# Antibody substitutions against a DUF7662 protein

The target is the DUF7662 domain-containing protein from Geodermatophilaceae.

Target sequence: MSKYDPLEQWLRDPRRGDEATLGFADVEELLGASLPASAGRHRAWWANDPTHVHARAWLHAGWVVDAVDQRSLRVRFRRAA

Starting antibody Fv, with heavy chain (HC) and light chain (LC) each numbered sequentially: VH: QVQLVQSGAEVKKPGESVKVSCKASGYTGTPIGIHWVRQAPGQGLEWMGWINTLFDMIQYNEKFKGRVTITADKSTSTAYMELSSLRSEDTAVYYCARLASGREYWGQGTTVTVSS VL: DIQMTQSPSSLSASVGDRVTITCKASQNIDDDLAWYQQKPGKAPKLLISSASTLQSGVPSRFSGSGSGTDFTLTISSLQPEDFATYFCQQDASSTNTFGQGTKVEIK

Predicted starting complex, target first:
């Protein structure tokens, strides 16, 4: 069980639209856990790379990250098809 | 100031259930996100599960195999943890906690004693 | 499951001492490691998140370091209020992942 499973579950909800923008604090509330320092420091942490456990959460839900802003601490997810 | 206030101590027999409440105060407009963690005497902390009513998320530690039920009442900002089929090894202090956003708030703890 | 092993299980120290507590994860958890302080009869208090991020209101004599599997909490100059039990917690999975604790006692 990954700490990112709540994000996958949330994105899999069919009532969700095609785009979701969350502050990093909202993501932490959703996960029930802190994001790692790398999420704030390294844009590559948000890459749509299936070798990363956290990326598999949104990728397996059928979504991608299409924008991240580490200054305003926000991330945008979009349905992948 | 955010505070988490838990219900009082409970003494139970094996096979019974216990329901612990955790009332959050000092929130403004934010649904609760509450973890439940227990600590047996002289032992470390054990995560039991989590509920977040903002995102409609619930997760449980599979170790408890359906013995734990976590619920919340948004209108009273209160979370509940119910543990059923109690055993003597469930004797512990049970904590509710908010563990996100880089700042933590813990309830005062609820002692549950299970003895025959 | 990710196991967290702390050492030592207890230690005795004097006010002013430098104290070092270690925590080892059974597998790589990157920097998903928190340190807690707990005094008898009280709830745990978060000191450090993400292995090294000091929480607001926590004195600067506390520091954390490490990544991967090996982590260290350091108290640079022990104060009377620091006699407590310290726990690490891994935050890489959602389940059951606190260390067993290290009790710091007055010498």
């Amino acid at each position: 069980m990954s700490k990112y499973d709540p994000l996958e579950q949330w994105l899999r909800d069919p009532r969700r639209g095609d785009e979701a923008t969350l502050g990093f604090a909202d993501v932490e509330e959703l996960l029930g856990a802190s994001l790692p320092a790398s999420a704030g420091r390294h844009r590559a942490w948000w890459a749509n790379d299936p070798t990363h456990v956290h990326a598999r959460a949104w990728l397996h839900a059928g979504w991608v990250v299409d924008a991240v802003d580490q200054r305003s601490l926000r991330v945008r997810f979009r349905r992948a098809a | 100031q955010v505070q988490l206030v838990q219900s009082g101590a409970e003494v139970k027999k094996p096979g019974e259930s216990v329901k612990v409440s955790c009332k959050a105060s000092g929130y403004t407009g934010t649904p609760i996100g509450i973890h439940w963690v227990r600590q047996a005497p002289g032992q470390g902390l054990e995560w039991m599960g989590w509920i977040n009513t903002l995102f409609d998320m619930i997760q449980y530690n599979e170790k408890f195999k359906g013995r734990v039920t976590i619920t919340a009442d948004k209108s009273t900002s209160t979370a509940y943890m119910e543990l059923s089929s109690l055993r003597s090894e469930d004797t512990a202090v049970y904590y509710c906690a908010r563990l996100a956003s880089g700042r933590e708030y813990w309830g005062q703890g609820t002692t549950v004693t299970v003895s025959s | 499951d990710i196991q967290m092993t702390q050492s030592p299980s207890s230690l005795s120290a004097s006010v002013g001492d430098r104290v070092t507590i270690t925590c080892k994860a059974s597998q790589n958890i990157d920097d998903d490691l928190a340190w807690y302080q707990q005094k008898p009869g009280k709830a745990p208090k978060l000191l450090i998140s993400s292995a090294s991020t000091l929480q607001s209101g926590v004195p600067s004599r506390f520091s954390g370091s490490g990544s991967g599997t090996d982590f260290t909490l350091t108290i640079s100059s022990l104060q009377p209020e620091d006699f407590a039990t310290y726990f690490c917690q891994q935050d890489a999975s959602s389940t059951n992942t606190f260390g067993q604790g290290t009790k710091v006692e007055i010498k």

All structures and effects on binding described here are computed predictions, not laboratory measurements.

## Mutant 1

Q: What does HC Phe55Trp/LC Ser94Thr do to the starting design, our first template?

A: The predicted effect is negative. HC Phe55 rests against target Trp10, Asp26, Glu29 and Leu30, while LC Ser94 grazes the target's first three residues. The mutant cannot be placed reliably on the target, so contacts cannot explain the result.

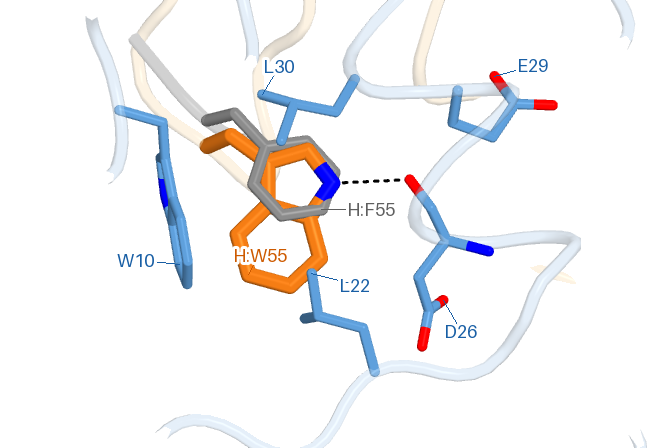
HC Phe55Trp, old side chain gray and new orange, with target Trp10, Asp26, Glu29 and Leu30 in blue. In every panel, a dashed line is a polar contact in that particular model; some don't hold up in repeat predictions, and the text doesn't count them.

## Mutant 2

Q: What about HC Phe55Ile?

A: Here the predicted effect is positive, and this mutant becomes the template. Isoleucine keeps target Trp10 and Leu30, exchanges Asp26 and Glu29 for Pro6 and Gln9, and hydrogen-bonds to Gln9 through its backbone. Nearby, HC Leu54 reaches target Trp10, and HC Asn52 moves its hydrogen bond from the backbone of target Glu29 to that of Leu30. A compact hydrophobic residue may seat this loop better than a ring.

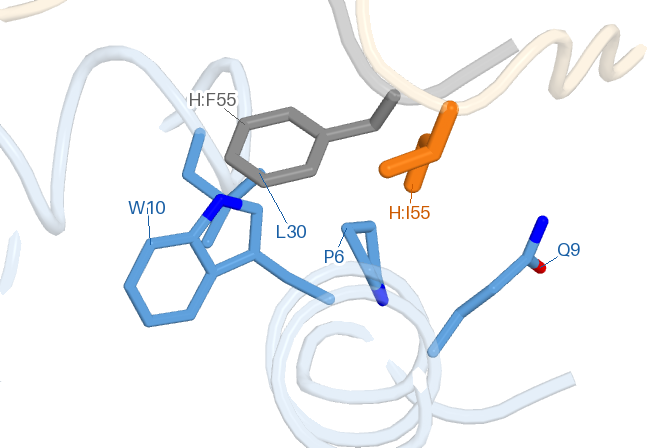
HC Phe55Ile, the old binder overlaid on the new pose, with target Pro6, Gln9, Trp10 and Leu30.

## Mutant 3

Q: How does HC Met57Tyr fare?

A: It has a positive predicted effect and joins the template. Both side chains lie against target Asp5 and Pro6, while HC Ile55 loses target Leu30 and LC Ser94 loses a hydrogen bond to target Met1. The contacts alone do not explain the gain, though aromatic rings often pack well against proline.

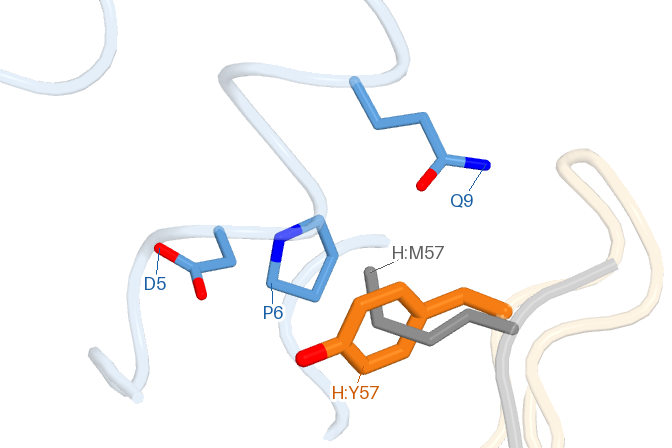
HC Met57Tyr with target Asp5, Pro6 and Gln9.

## Mutant 4

Q: What follows from LC Ser93Trp?

A: A negative predicted effect, so serine stays. Either residue only brushes target Lys3. The large ring finds no new partner, and the contacts offer no clear reason for the decline.

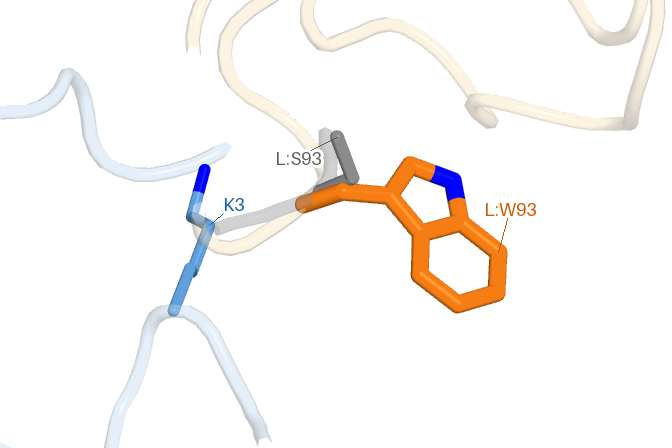
LC Ser93Trp with target Lys3.

## Mutant 5

Q: What should we expect of HC Asn52Leu?

A: The predicted effect is strongly negative. Asparagine hydrogen-bonds to the backbone of target Leu30. Leucine, similar in size, touches that residue but cannot make the bond, which probably accounts for much of the cost. Light-chain contacts with target Leu35 and Pro36 also disappear.

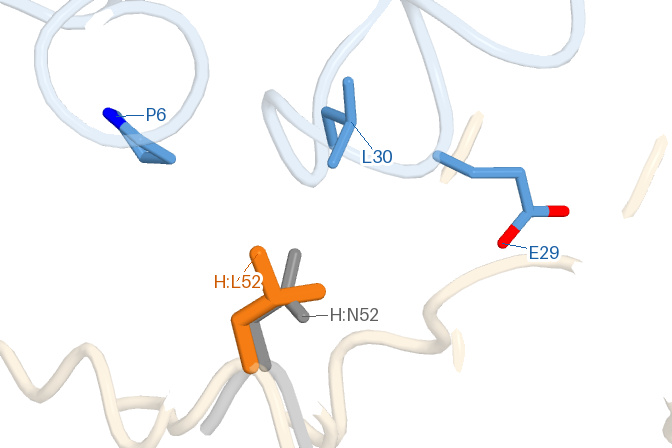
HC Asn52Leu with target Pro6, Glu29 and Leu30.

## Mutant 6

Q: And HC Asn52Ser/Tyr57Met?

A: This pair has a strongly negative predicted effect. HC Ser52 is polar but apparently too short to hold the backbone of target Leu30. HC Met57 meets target Pro6 and Gln9 instead of Asp5 and Pro6, and reverses an earlier favorable substitution. Both changes may contribute.

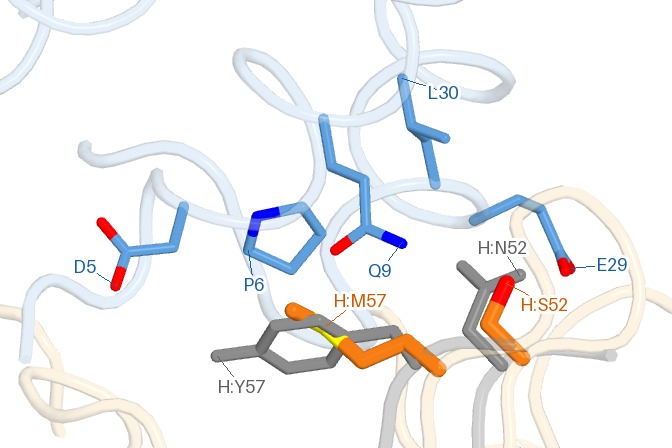
HC Asn52Ser/Tyr57Met with target Asp5, Pro6, Gln9, Glu29 and Leu30.

## Mutant 7

Q: What happens with HC Ala100Leu/LC Asp31Glu?

A: The predicted effect is positive, and both enter the template. HC Ala100 hardly reaches target Glu28 and Glu29, whereas leucine lies across them, Gly32 and Ala33. HC Arg103 gains a salt bridge to target Glu28, plus packing on target Ala25 and a hydrogen bond to its backbone. LC Glu31 largely gives up aspartate's hold on target Pro36 and Ala37. The new contacts are on the heavy chain, but neither substitution is tested alone.

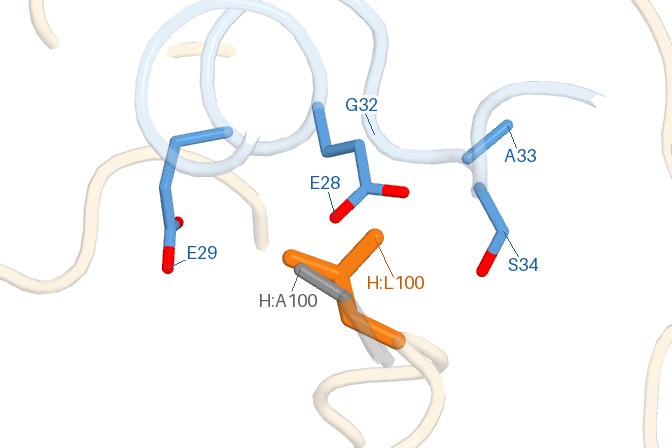
HC Ala100Leu with target Glu28, Glu29, Gly32 and Ala33.

## Mutant 8

Q: Which way does HC Leu54Ile/Leu100Asn go?

A: Its predicted effect is negative. HC Ile54 trades target Trp10 for Leu30. HC Asn100 hydrogen-bonds to target Glu29 and the backbones of Glu28 and Ala33, but leaves Gly32, and HC Arg103 loses its salt bridge to target Glu28. The added hydrogen bonds seem not to repay these losses.

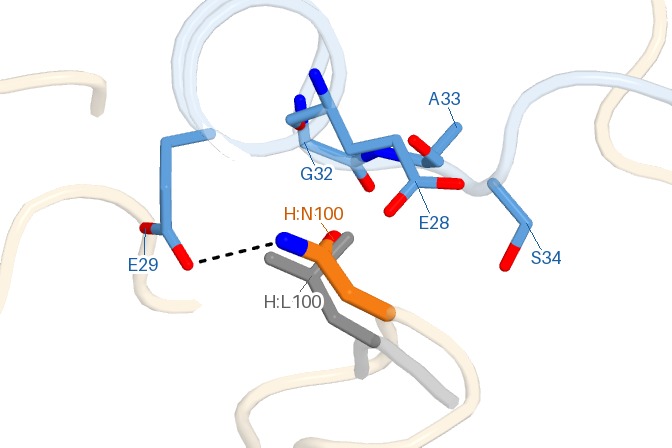
HC Leu100Asn with target Glu28, Glu29, Gly32 and Ala33.

## Mutant 9

Q: What does HC Leu100Asp do by itself?

A: The effect is predicted to be negative. Aspartate keeps target Glu28 and Ala33 but loses Glu29 and Gly32, while HC Arg103 lets go of target Ala25 and Glu28. A carboxylate probably sits poorly beside two glutamates, and it offers less nonpolar surface than leucine.

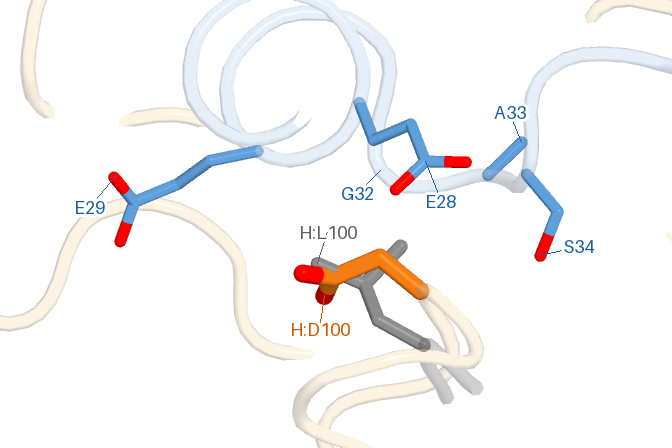
HC Leu100Asp with target Glu28, Glu29, Gly32 and Ala33.

## Mutant 10

Q: How does HC His35Leu/Leu100Ser compare with the template?

A: The predicted effect is strongly negative. In the template, HC His35 hydrogen-bonds to the backbone of target Gly32, which HC Leu100 also covers. Leucine cannot form that bond and serine offers little bulk, but with no dependable model of this complex, either explanation is conjecture.

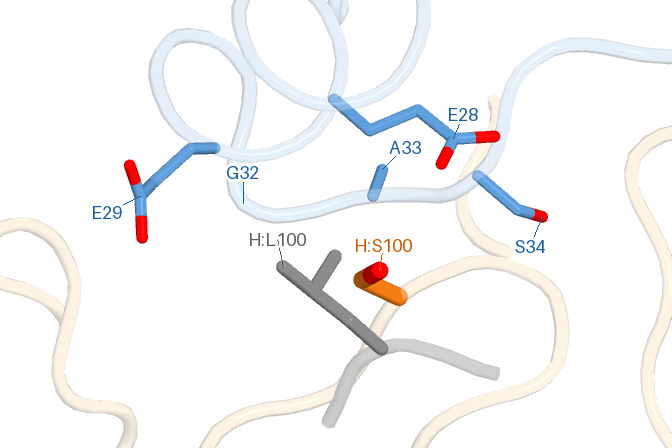
HC Leu100Ser with target Glu28, Glu29, Gly32 and Ala33.

## Mutant 11

Q: What comes of HC Arg103Tyr/LC Glu31Phe?

A: A large negative effect is predicted. HC Arg103 holds target Ala25 and forms salt bridges with Glu28 and Glu29, whereas tyrosine makes no lasting contact. LC position 31 merely shifts from grazing target Ala37 to grazing Ser38. Lost charge pairing is a plausible cause, although the phenylalanine may contribute.

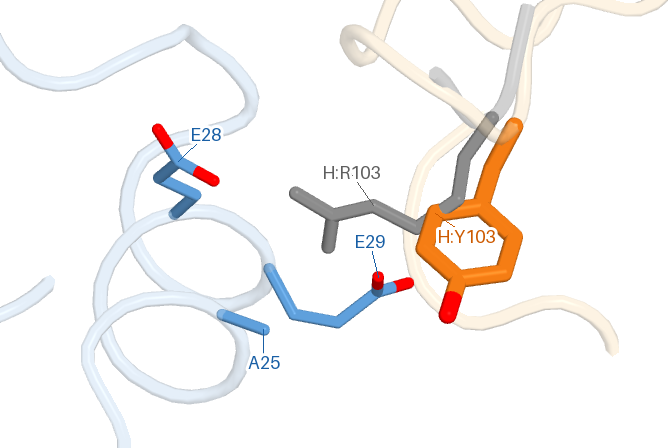
HC Arg103Tyr with target Ala25, Glu28 and Glu29.

## Mutant 12

Q: And HC Arg103Leu alone?

A: Its predicted effect is negative. Leucine only skims target Glu29, and both salt bridges and the hydrogen bond to target Ala25 are gone. This isolates the arginine and suggests that its reach and charge suit the acidic patch.

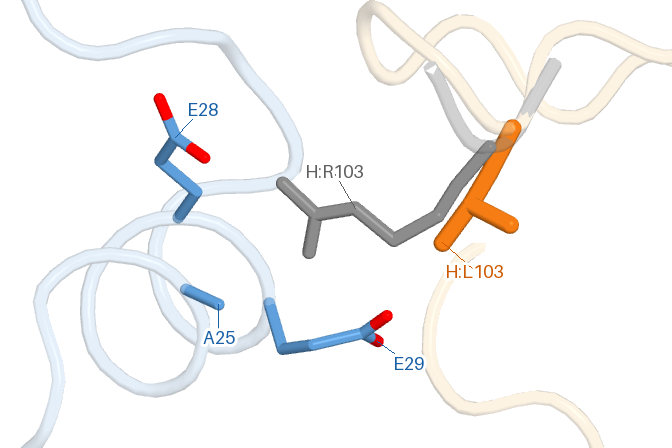
HC Arg103Leu with target Ala25, Glu28 and Glu29.

## Mutant 13

Q: Where does HC Ser101Asp leave us?

A: The predicted effect is about neutral, and the template stands. A faint contact with target Ser34 becomes a hydrogen bond from the binder's backbone. The new carboxylate itself finds no partner, which may be why little changes.

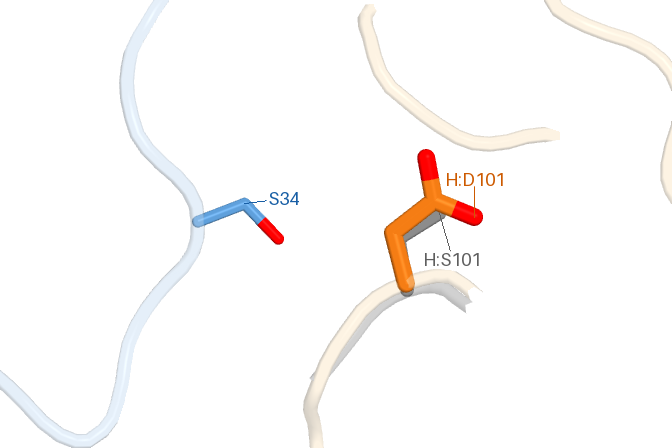
HC Ser101Asp with target Ser34.

## Mutant 14

Q: What is the effect of HC Ile55Phe/Arg103Glu?

A: Negative, by prediction. HC Phe55 keeps target Pro6, Gln9 and Trp10 and adds Leu30, but lacks the backbone hydrogen bond to Gln9. HC Glu103 replaces the salt bridges with a like charge near target Glu29, probably repelling it. Earlier single substitutions suggest that both changes carry a cost.

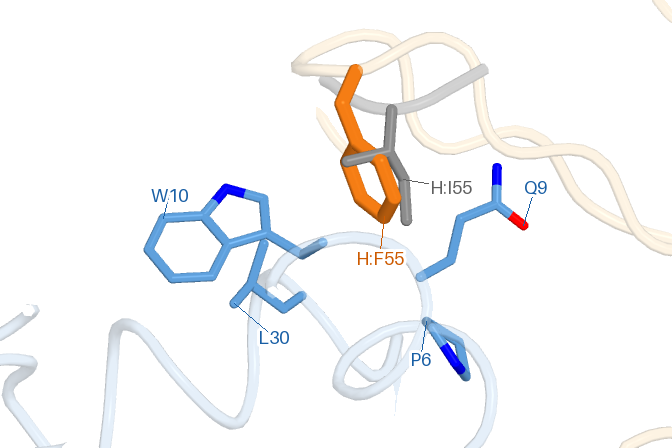
HC Ile55Phe with target Pro6, Gln9, Trp10 and Leu30.

## Mutant 15

Q: How about HC Ile55Tyr/Leu99Tyr?

A: The predicted effect is strongly negative, and the antibody shifts on the target. HC Tyr55 touches target Trp10 and Leu30 but loses Pro6 and Gln9. HC Leu99 has no stable contact, while tyrosine there covers target Glu28, Gly32, Ala33 and Ser34. Meanwhile HC Leu100 loses target Glu28, Glu29 and Gly32, so the added bulk may displace useful packing.

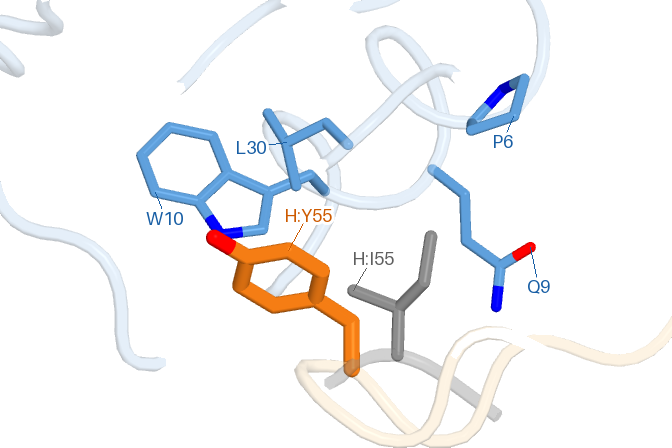
HC Ile55Tyr with target Pro6, Gln9, Trp10 and Leu30.

## Mutant 16

Q: What does HC Leu54Lys/LC Ser93Thr bring?

A: An essentially neutral predicted effect, so neither is kept. Leucine's packing on target Trp10 gives way to lysine's light touch on Trp10 and Leu30, and LC Thr93 loses a marginal contact with target Lys3. LC Asp91 gains a salt bridge to target Lys3 but loses its hydrogen bond to Ser34. These changes may roughly cancel.

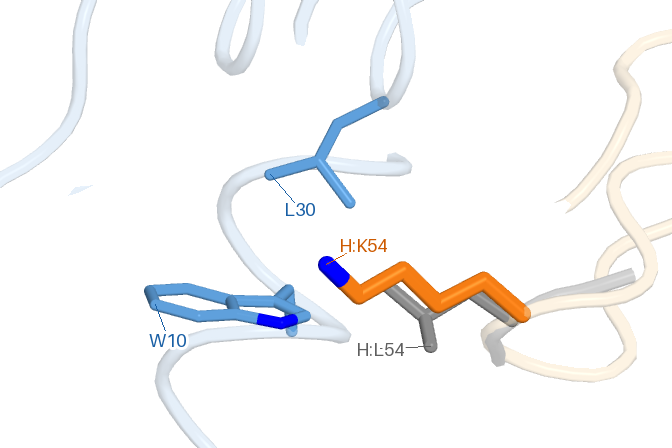
HC Leu54Lys with target Trp10 and Leu30.

## What this target wants

The best design is mutant 7, carrying HC Phe55Ile/Met57Tyr/Ala100Leu and LC Asp31Glu. Relative to the start, the predicted effect is strongly positive, and the interface is modelled with confidence.

Final sequence: VH: QVQLVQSGAEVKKPGESVKVSCKASGYTGTPIGIHWVRQAPGQGLEWMGWINTLIDYIQYNEKFKGRVTITADKSTSTAYMELSSLRSEDTAVYYCARLLSGREYWGQGTTVTVSS VL: DIQMTQSPSSLSASVGDRVTITCKASQNIDEDLAWYQQKPGKAPKLLISSASTLQSGVPSRFSGSGSGTDFTLTISSLQPEDFATYFCQQDASSTNTFGQGTKVEIK

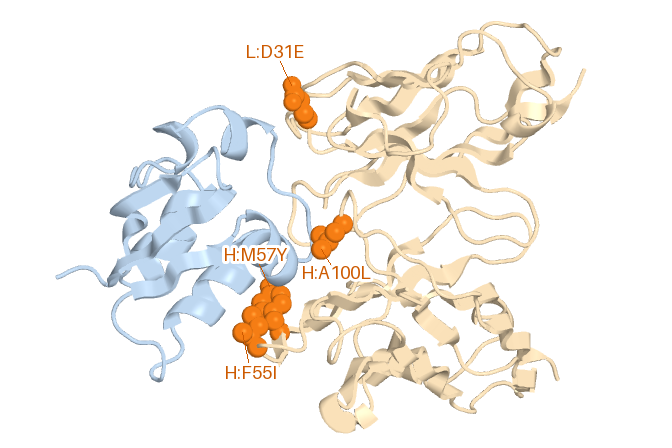
The final complex, target pale blue and binder pale orange, with side chains that differ from the start as orange spheres.

Against target Pro6, Gln9 and Trp10, the predictions favor a compact hydrophobic residue, isoleucine, at HC 55, with tyrosine at HC 57 over target Asp5 and Pro6. Around target Glu28 and Glu29, they favor nonpolar leucine at HC 100 and positively charged arginine at HC 103. The target backbone from Glu29 to Gly32 takes hydrogen bonds from HC Asn52 and HC His35, with firmer evidence for keeping the asparagine.

HC Trp50 and Arg98 and LC Asp32 and Asp91 add packing and polar contacts, though none is varied. HC 54 and 101 appear more tolerant.

The predictions argue against aromatic rings at HC 55, small polar or acidic residues at HC 100, removing the charge at HC 103, and sacrificing the hydrogen bonding of HC Asn52.